# Side-chain recognition between a minibinder and a transglutaminase-like protein

The target is a transglutaminase-like superfamily protein from Virgibacillus chiguensis.

Target sequence: MKKMYIFILLYINLILFDIRLNRRGFNELFSNYSLRYEYPKQLRQVNFTDSRLKKEIETFFEIMDVAIAWYPRKADCLHKTLLGYRYLRKKFSIPVYMVVGVRKFPFEAHAWLKIENDDFFDSEIDTSYLQIILNSNNIVRLGK

Starting binder: MSRRRLSPELRRAIEAIEERFRRLAESGEERPPSEEQDRAFEEVLSQPPDPILKAEAALQMSAMFRGGGFYSSKRFLERFIRRLEEEDQ

The predicted pose of the binder on its target:
């Protein structure tokens, strides 16, 4: 698979994501992504020992990190989290969920992906200090 | 629609946030908030109506400290205040 093709697609998706975020706001994007890519996690078992699957996912996120680094606007944890959520659920049916956490002093907020009870990525930020205030699974119970 | 239904503490917190957003929008200046501004942000985030609204506010404010935010400060404040007023109805 051509890494340049994936990079171009991801870069275009970063641009489109920023436009949507600026026009529609986080509230509508988060809700839309949660409902649009919903599936019951207890009906799916994810095989994390599949080395081909793991490598494909690692390659995708390595390319995403490169695309974010080249992106001239400030792309951050939100871009990676929502685009990653969409990709993982849509292409691989992996039951990740999105969370947002905060801490008070110094004030910090971060978005990231979880699966079961664990963080899906090793975060650059120590998420153990963050209090989760939003979980995409809870939105699914409120509507379709 | 005004801040007439807001506690004095929340009103002061919103005013501090508006000033920070205005300054960022006009100059692009990035500064860590003062301890008073951190407390004001916490008071706004402690308002309870909608966890998505809280997360939006938290993420935008945190991004501002890194030099931007994901949409303009004016648009963020307009959305945030509108959502608070809708929750009060």

All structures and outcomes here are computed predictions, with no laboratory measurement behind them.

Round 1. Consider p.Asp50Val + p.Ile52Met + p.Glu56Lys, which is predicted to hurt binding. In the starting design, which remains the reference, binder Ile52 nestles among target Phe26, Asn27, Leu134 and Ile139, while Glu56 rests on Phe26 and Asp50 grazes Asn27. The variant cannot be placed reliably, perhaps because shape and charge both change beside this largely hydrophobic patch.

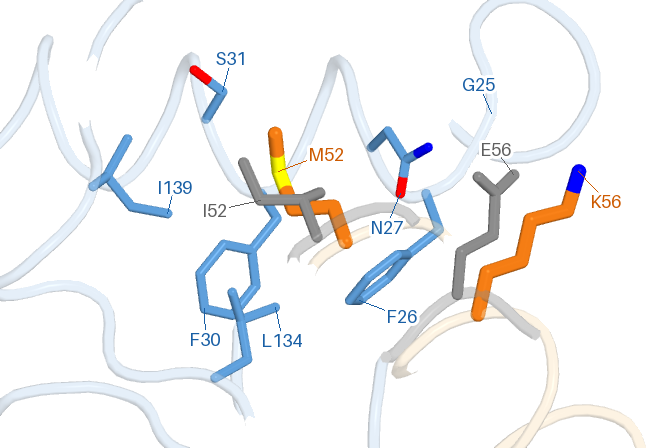
Mutations p.Ile52Met + p.Glu56Lys near target Phe26, Asn27 and Leu134, with old side chains gray, new ones orange and target residues blue. Only one of the repeated predictions is pictured each time, with dashes for its possible hydrogen bonds; a bond that most other predictions lack is treated as absent in the text.

Round 2. Compared with the reference, p.Ala16Ile + p.Asp38Leu + p.Glu42Ile + p.Ile52Leu is predicted to enhance affinity, and becomes the reference. Binder Leu52 trades target Phe26 for Phe30. Leu38 offers target Phe105 a hydrocarbon in place of a carboxylate, plausibly a better match. Ile42 gives up a salt bridge to target Lys104, Ile16 makes no steady contact, and binder Arg75 gains a hydrogen bond to the target's Arg23 backbone.

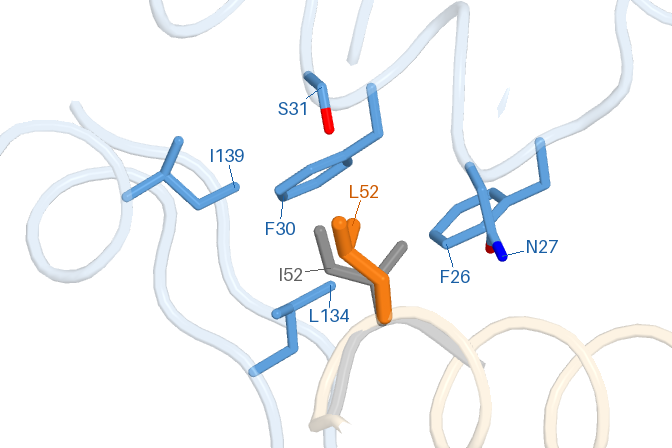
Mutation p.Ile52Leu among target Phe26, Phe30, Leu134 and Ile139.

Round 3. Versus the reference, p.Phe41Ile + p.Phe70Gly + p.Tyr71Phe is expected to bind far worse. Binder Phe41 lies against target Phe107, Phe70 covers target Leu21, Phe26 and Leu78, and Tyr71 hydrogen-bonds to the Phe26 backbone. Removing two rings and a hydroxyl probably strips away too much, and no dependable complex emerges.

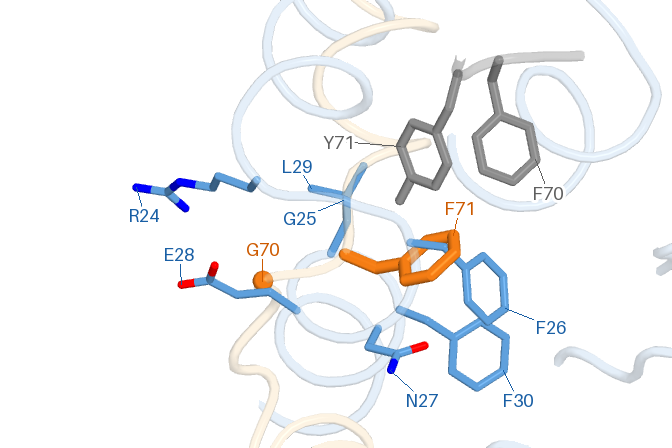
Mutations p.Phe70Gly + p.Tyr71Phe, laid onto the earlier pose, near target Gly25 and Phe26.

Round 4. Once p.Glu56Leu + p.Ala58Arg + p.Arg75Ala + p.Glu85Asp is in place, the modelled binder holds far more loosely, in an uncertain position. Binder Ala58 sits just short of target Val102, Phe107, Ala109 and Ile133, a nonpolar recess that probably resists arginine. Glu56's contacts with target Phe26 and Asn27 and Arg75's hydrogen bonds are also at stake, whereas Glu85 has no steady partner.

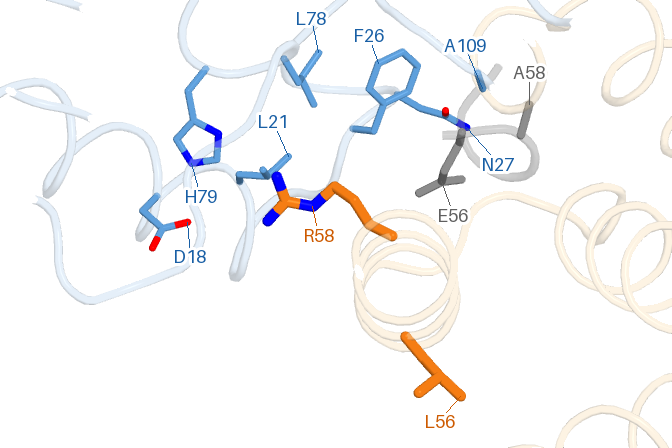
Mutations p.Glu56Leu + p.Ala58Arg, laid onto the earlier pose, near target Phe26, Asn27 and Ala109.

Round 5. In the presence of p.Phe41Ile + p.Ala58Leu + p.Ser62Tyr, predicted binding is greatly diminished, with no convincing placement. Binder Ser62 hydrogen-bonds to the backbone of target Ala109, a close approach that bulky tyrosine is unlikely to reproduce. Leu58 may add crowding, while Ile41 withdraws an aromatic partner from target Phe107.

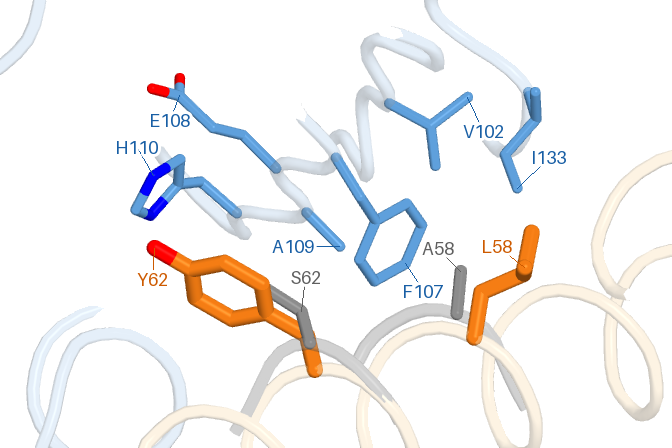
Mutations p.Ala58Leu + p.Ser62Tyr beside target Val102, Phe107 and Ala109.

Round 6. The computed verdict on p.Leu52Tyr + p.Ala58Lys + p.Tyr71Phe + p.Arg79Lys is that it hurts binding badly. The variant's placement is unresolved, but Lys58 would bring charge toward the nonpolar recess, Tyr52 would add bulk near target Phe30, and Phe71 lacks the hydrogen-bonding hydroxyl. Binder Arg79 only brushes target Arg24 to Phe26 in the reference.

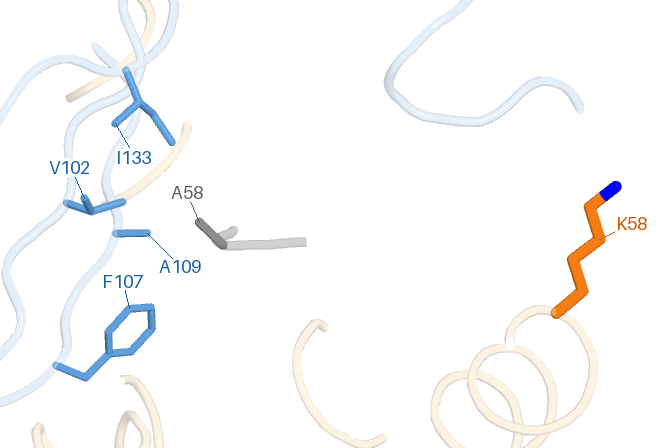
Mutation p.Ala58Lys, laid onto the earlier pose, facing target Val102, Phe107, Ala109 and Ile133.

Round 7. Take p.Ala55Ile + p.Tyr71Ser + p.Arg79Glu, which is predicted to weaken binding severely and yields no trustworthy complex. Binder Ala55 already fits against target Phe26, Val100 and Leu134, so isoleucine may overfill the space. Ser71 probably falls short of the Phe26 backbone, and Glu79 reverses a nearby charge.

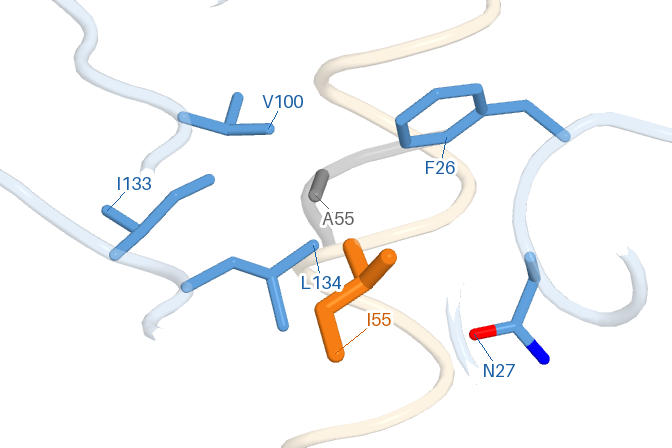
Mutation p.Ala55Ile against target Phe26, Val100 and Leu134.

Round 8. Compared with the reference, p.Pro51Ala + p.Leu52Phe + p.Leu59Phe is predicted to reduce affinity sharply, leaving the binding mode undefined. Binder Leu59 sits among target Phe26, Val100, Ala109 and His110, and Pro51 skims target Ile133 and Leu134. Rigid rings at 52 and 59 may fit poorly despite being hydrophobic.

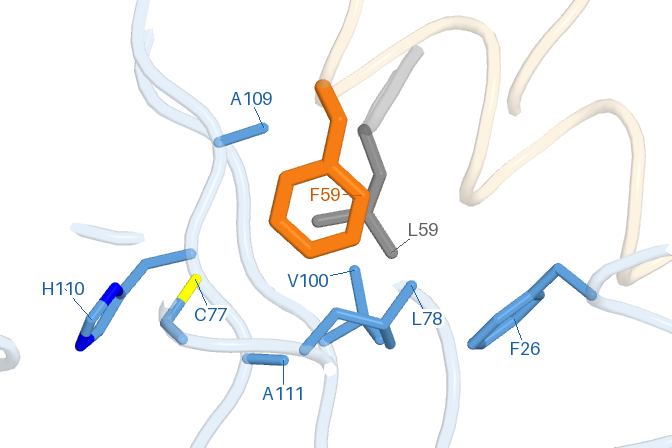
Mutation p.Leu59Phe among target Phe26, Val100, Ala109 and His110.

Round 9. Versus the reference, still the round 2 design, p.Pro49Leu is expected to bind better and is carried forward. Neither residue at this binder loop position steadily touches the target, but binder Leu38 gains contact with target Phe107. Releasing proline's backbone constraint may let the adjoining helices settle differently.

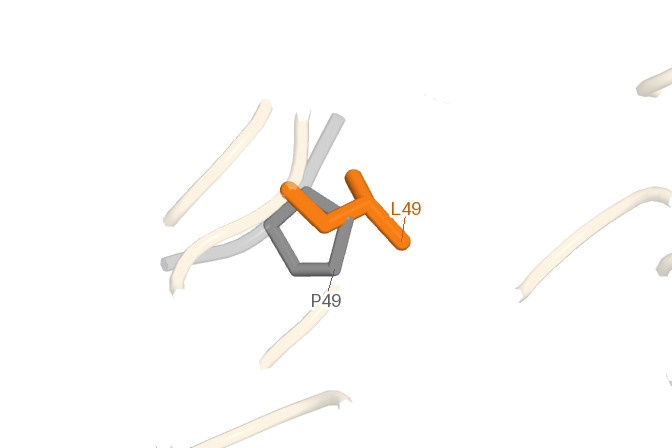
Mutation p.Pro49Leu, with no target residue close enough to draw.

Round 10. Once p.Gln37Glu + p.Ser72Ala + p.Arg75Ala is introduced, the modelled binder holds more loosely. Position 75 loses its hydrogen bond to the backbone of target Asn22, which Ala72 merely grazes, and position 37 stays out of contact. Binder Phe70 also releases target Leu21, and Tyr71 releases Gly25 and Phe26, suggesting a loosened aromatic loop.

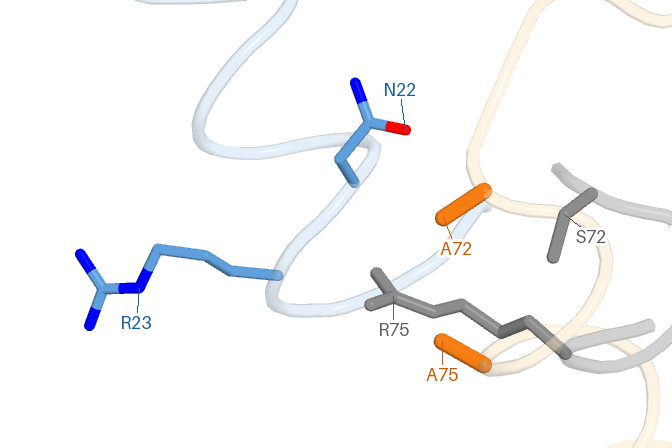
Mutations p.Ser72Ala + p.Arg75Ala near target Asn22 and Arg23.

Round 11. With p.Phe65Leu present, predicted binding appears essentially unaffected, and the reference stands. Either side chain leans on target Phe107, so this contact seems not to require a ring. Binder Tyr71 loses its contact with target Gly25 at no evident cost.

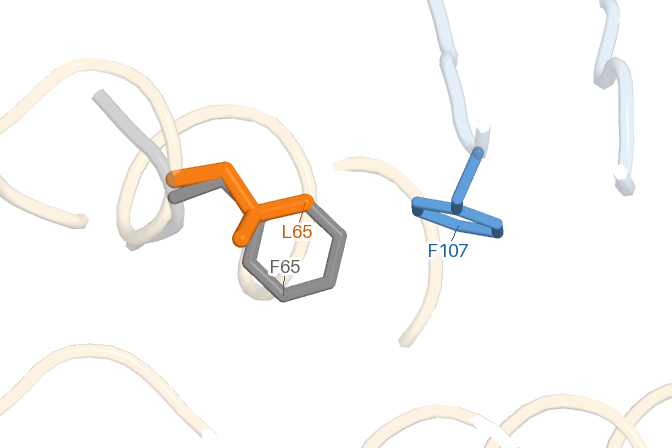
Mutation p.Phe65Leu beside target Phe107.

Round 12. The computed assessment of p.Leu53Phe is that it seems to hurt binding, so leucine stays. Both residues, in the binder's third helix, only skim target Asn27, and the contacts do not explain the loss.

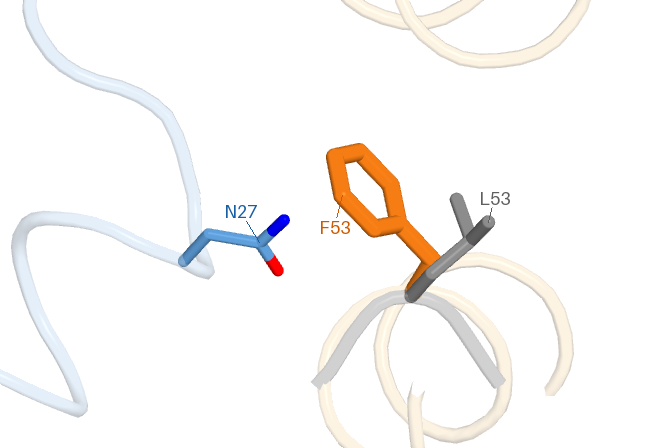
Mutation p.Leu53Phe beside target Asn27.

Round 13. Consider p.Ser46Asp + p.Ala57Gly + p.Arg75Val, which is predicted to help binding and becomes the reference. Asp46 turns a glancing contact with target Lys104 into a salt bridge, while Gly57 has no steady partner and binder Leu45 leaves target Phe107. Val75 gives up the hydrogen bond to target Asn22, but binder Arg79 now bonds to the Asn22 and Arg23 backbones, possibly compensating.

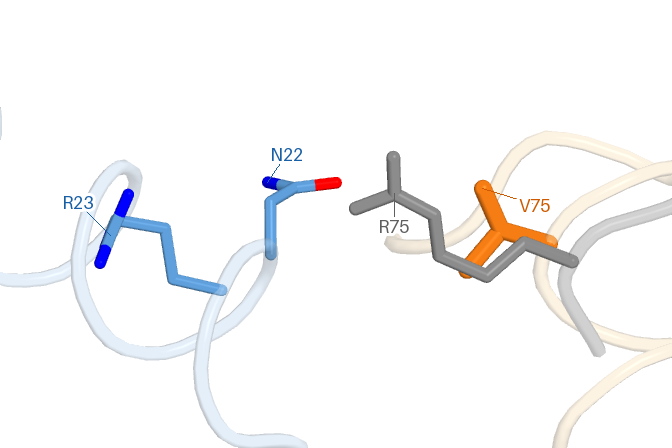
Mutation p.Arg75Val near target Asn22 and Arg23.

Round 14. Compared with the reference, p.Lys54Ala is predicted to roughly preserve affinity, and is not kept. Both residues only brush target Ile133, suggesting that the lysine contributes little. Binder Arg79 gains contact with target Gly25 without clear benefit.

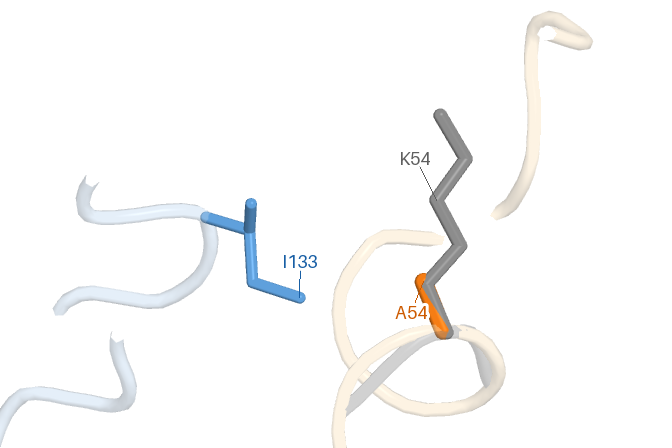
Mutation p.Lys54Ala beside target Ile133.

Round 15. Versus the reference, p.Ile14Leu + p.Gln47Trp + p.Leu77Phe is expected to bind worse and is dropped. None of these positions steadily meets the target, before or after. Binder Ile42 and Leu45 gain contacts with target Phe107 and Lys104, respectively, which leaves the decline unexplained.

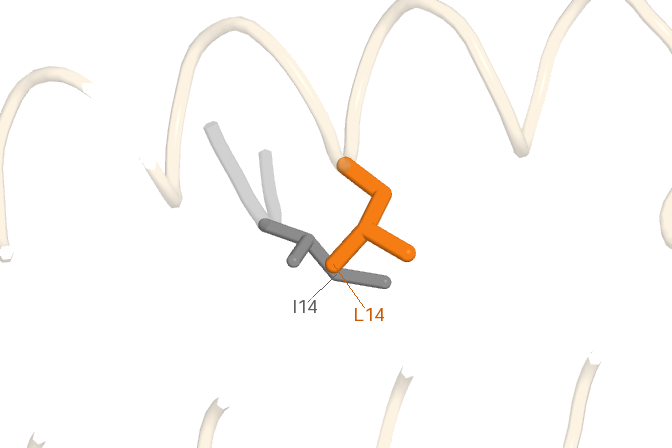
Mutation p.Ile14Leu, with the old binder laid onto the new pose and no target residue nearby.

Round 16. Once p.Arg3Tyr + p.Leu24Met + p.Glu35Pro is in place, the modelled binder holds more tightly and becomes the reference. All three positions lack steady target contacts in both designs. Binder Arg79 gains contact with target Gly25, but that brings no benefit in round 14, so the cause may be indirect.

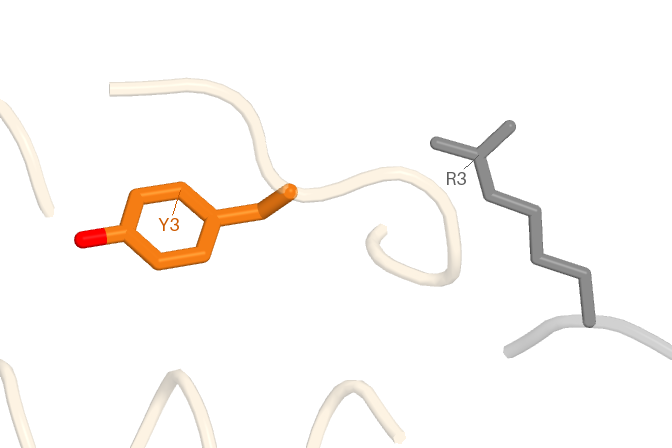
Mutation p.Arg3Tyr, with the old binder laid onto the new pose and no target residue nearby.

Round 17. In the presence of p.Phe41Leu + p.Asp46Pro + p.Ser62Gly + p.Arg79Tyr, predicted binding is greatly diminished, and no reliable complex forms. The mutations remove a ring facing target Phe107, the charge paired with Lys104, the hydroxyl bonded to Ala109 and the arginine holding the Asn22 to Arg24 backbone. Proline and glycine may also destabilize their helices.

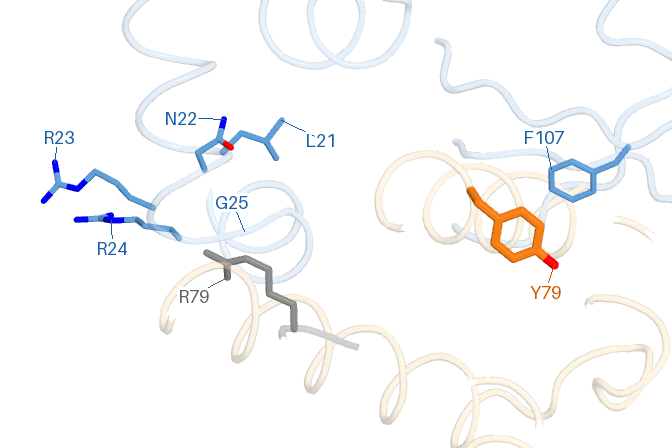
Mutation p.Arg79Tyr, laid onto the earlier pose, near target Asn22, Arg23, Arg24 and Gly25.

The best design combines the mutations of rounds 2, 9, 13 and 16. It has a confidently modelled interface and is predicted to bind far better than the start.

Final binder: MSYRRLSPELRRAIEIIEERFRRMAESGEERPPSPEQLRAFIEVLDQPLDPLLKAEGALQMSAMFRGGGFYSSKVFLERFIRRLEEEDQ

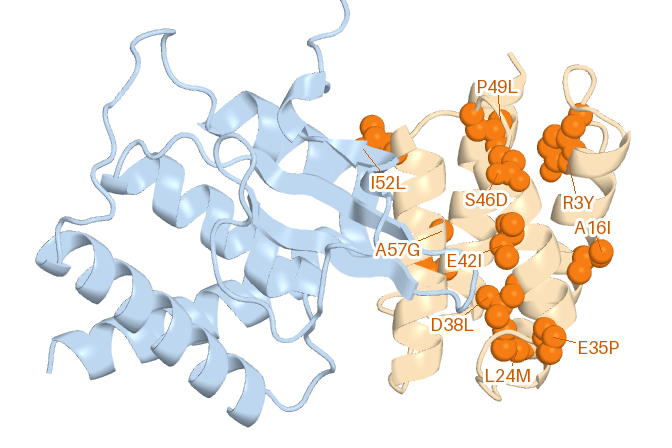
The whole final complex, with the target pale blue, the binder pale orange and side chains that differ from the start as orange spheres.

The predictions favor a closely fitted third helix, with binder Leu52, Ala55 and Leu59 covering the hydrophobic surface around target Phe26, Phe30, Val100 and Leu134. Binder Leu38, Phe41 and Met61 supply nonpolar partners for target Phe107, Ile42 meets target Lys104 and Phe105, and Phe70 covers target Leu21 and Leu78. Hydrogen bonds address the target's backbone, from binder Ser62 to Ala109, Tyr71 to Phe26, and Arg79 to Asn22 through Arg24. Salt bridges join binder Asp46 to target Lys104 and binder Arg66 to target Asp76.

The predictions disfavor bulk at binder positions 55, 58 and 62, aromatic rings at 52, 53 and 59, and replacement of Phe41, Phe70, Tyr71 or Arg79. Except at position 53, these cautions come from combined mutations, so each residue's share remains an inference.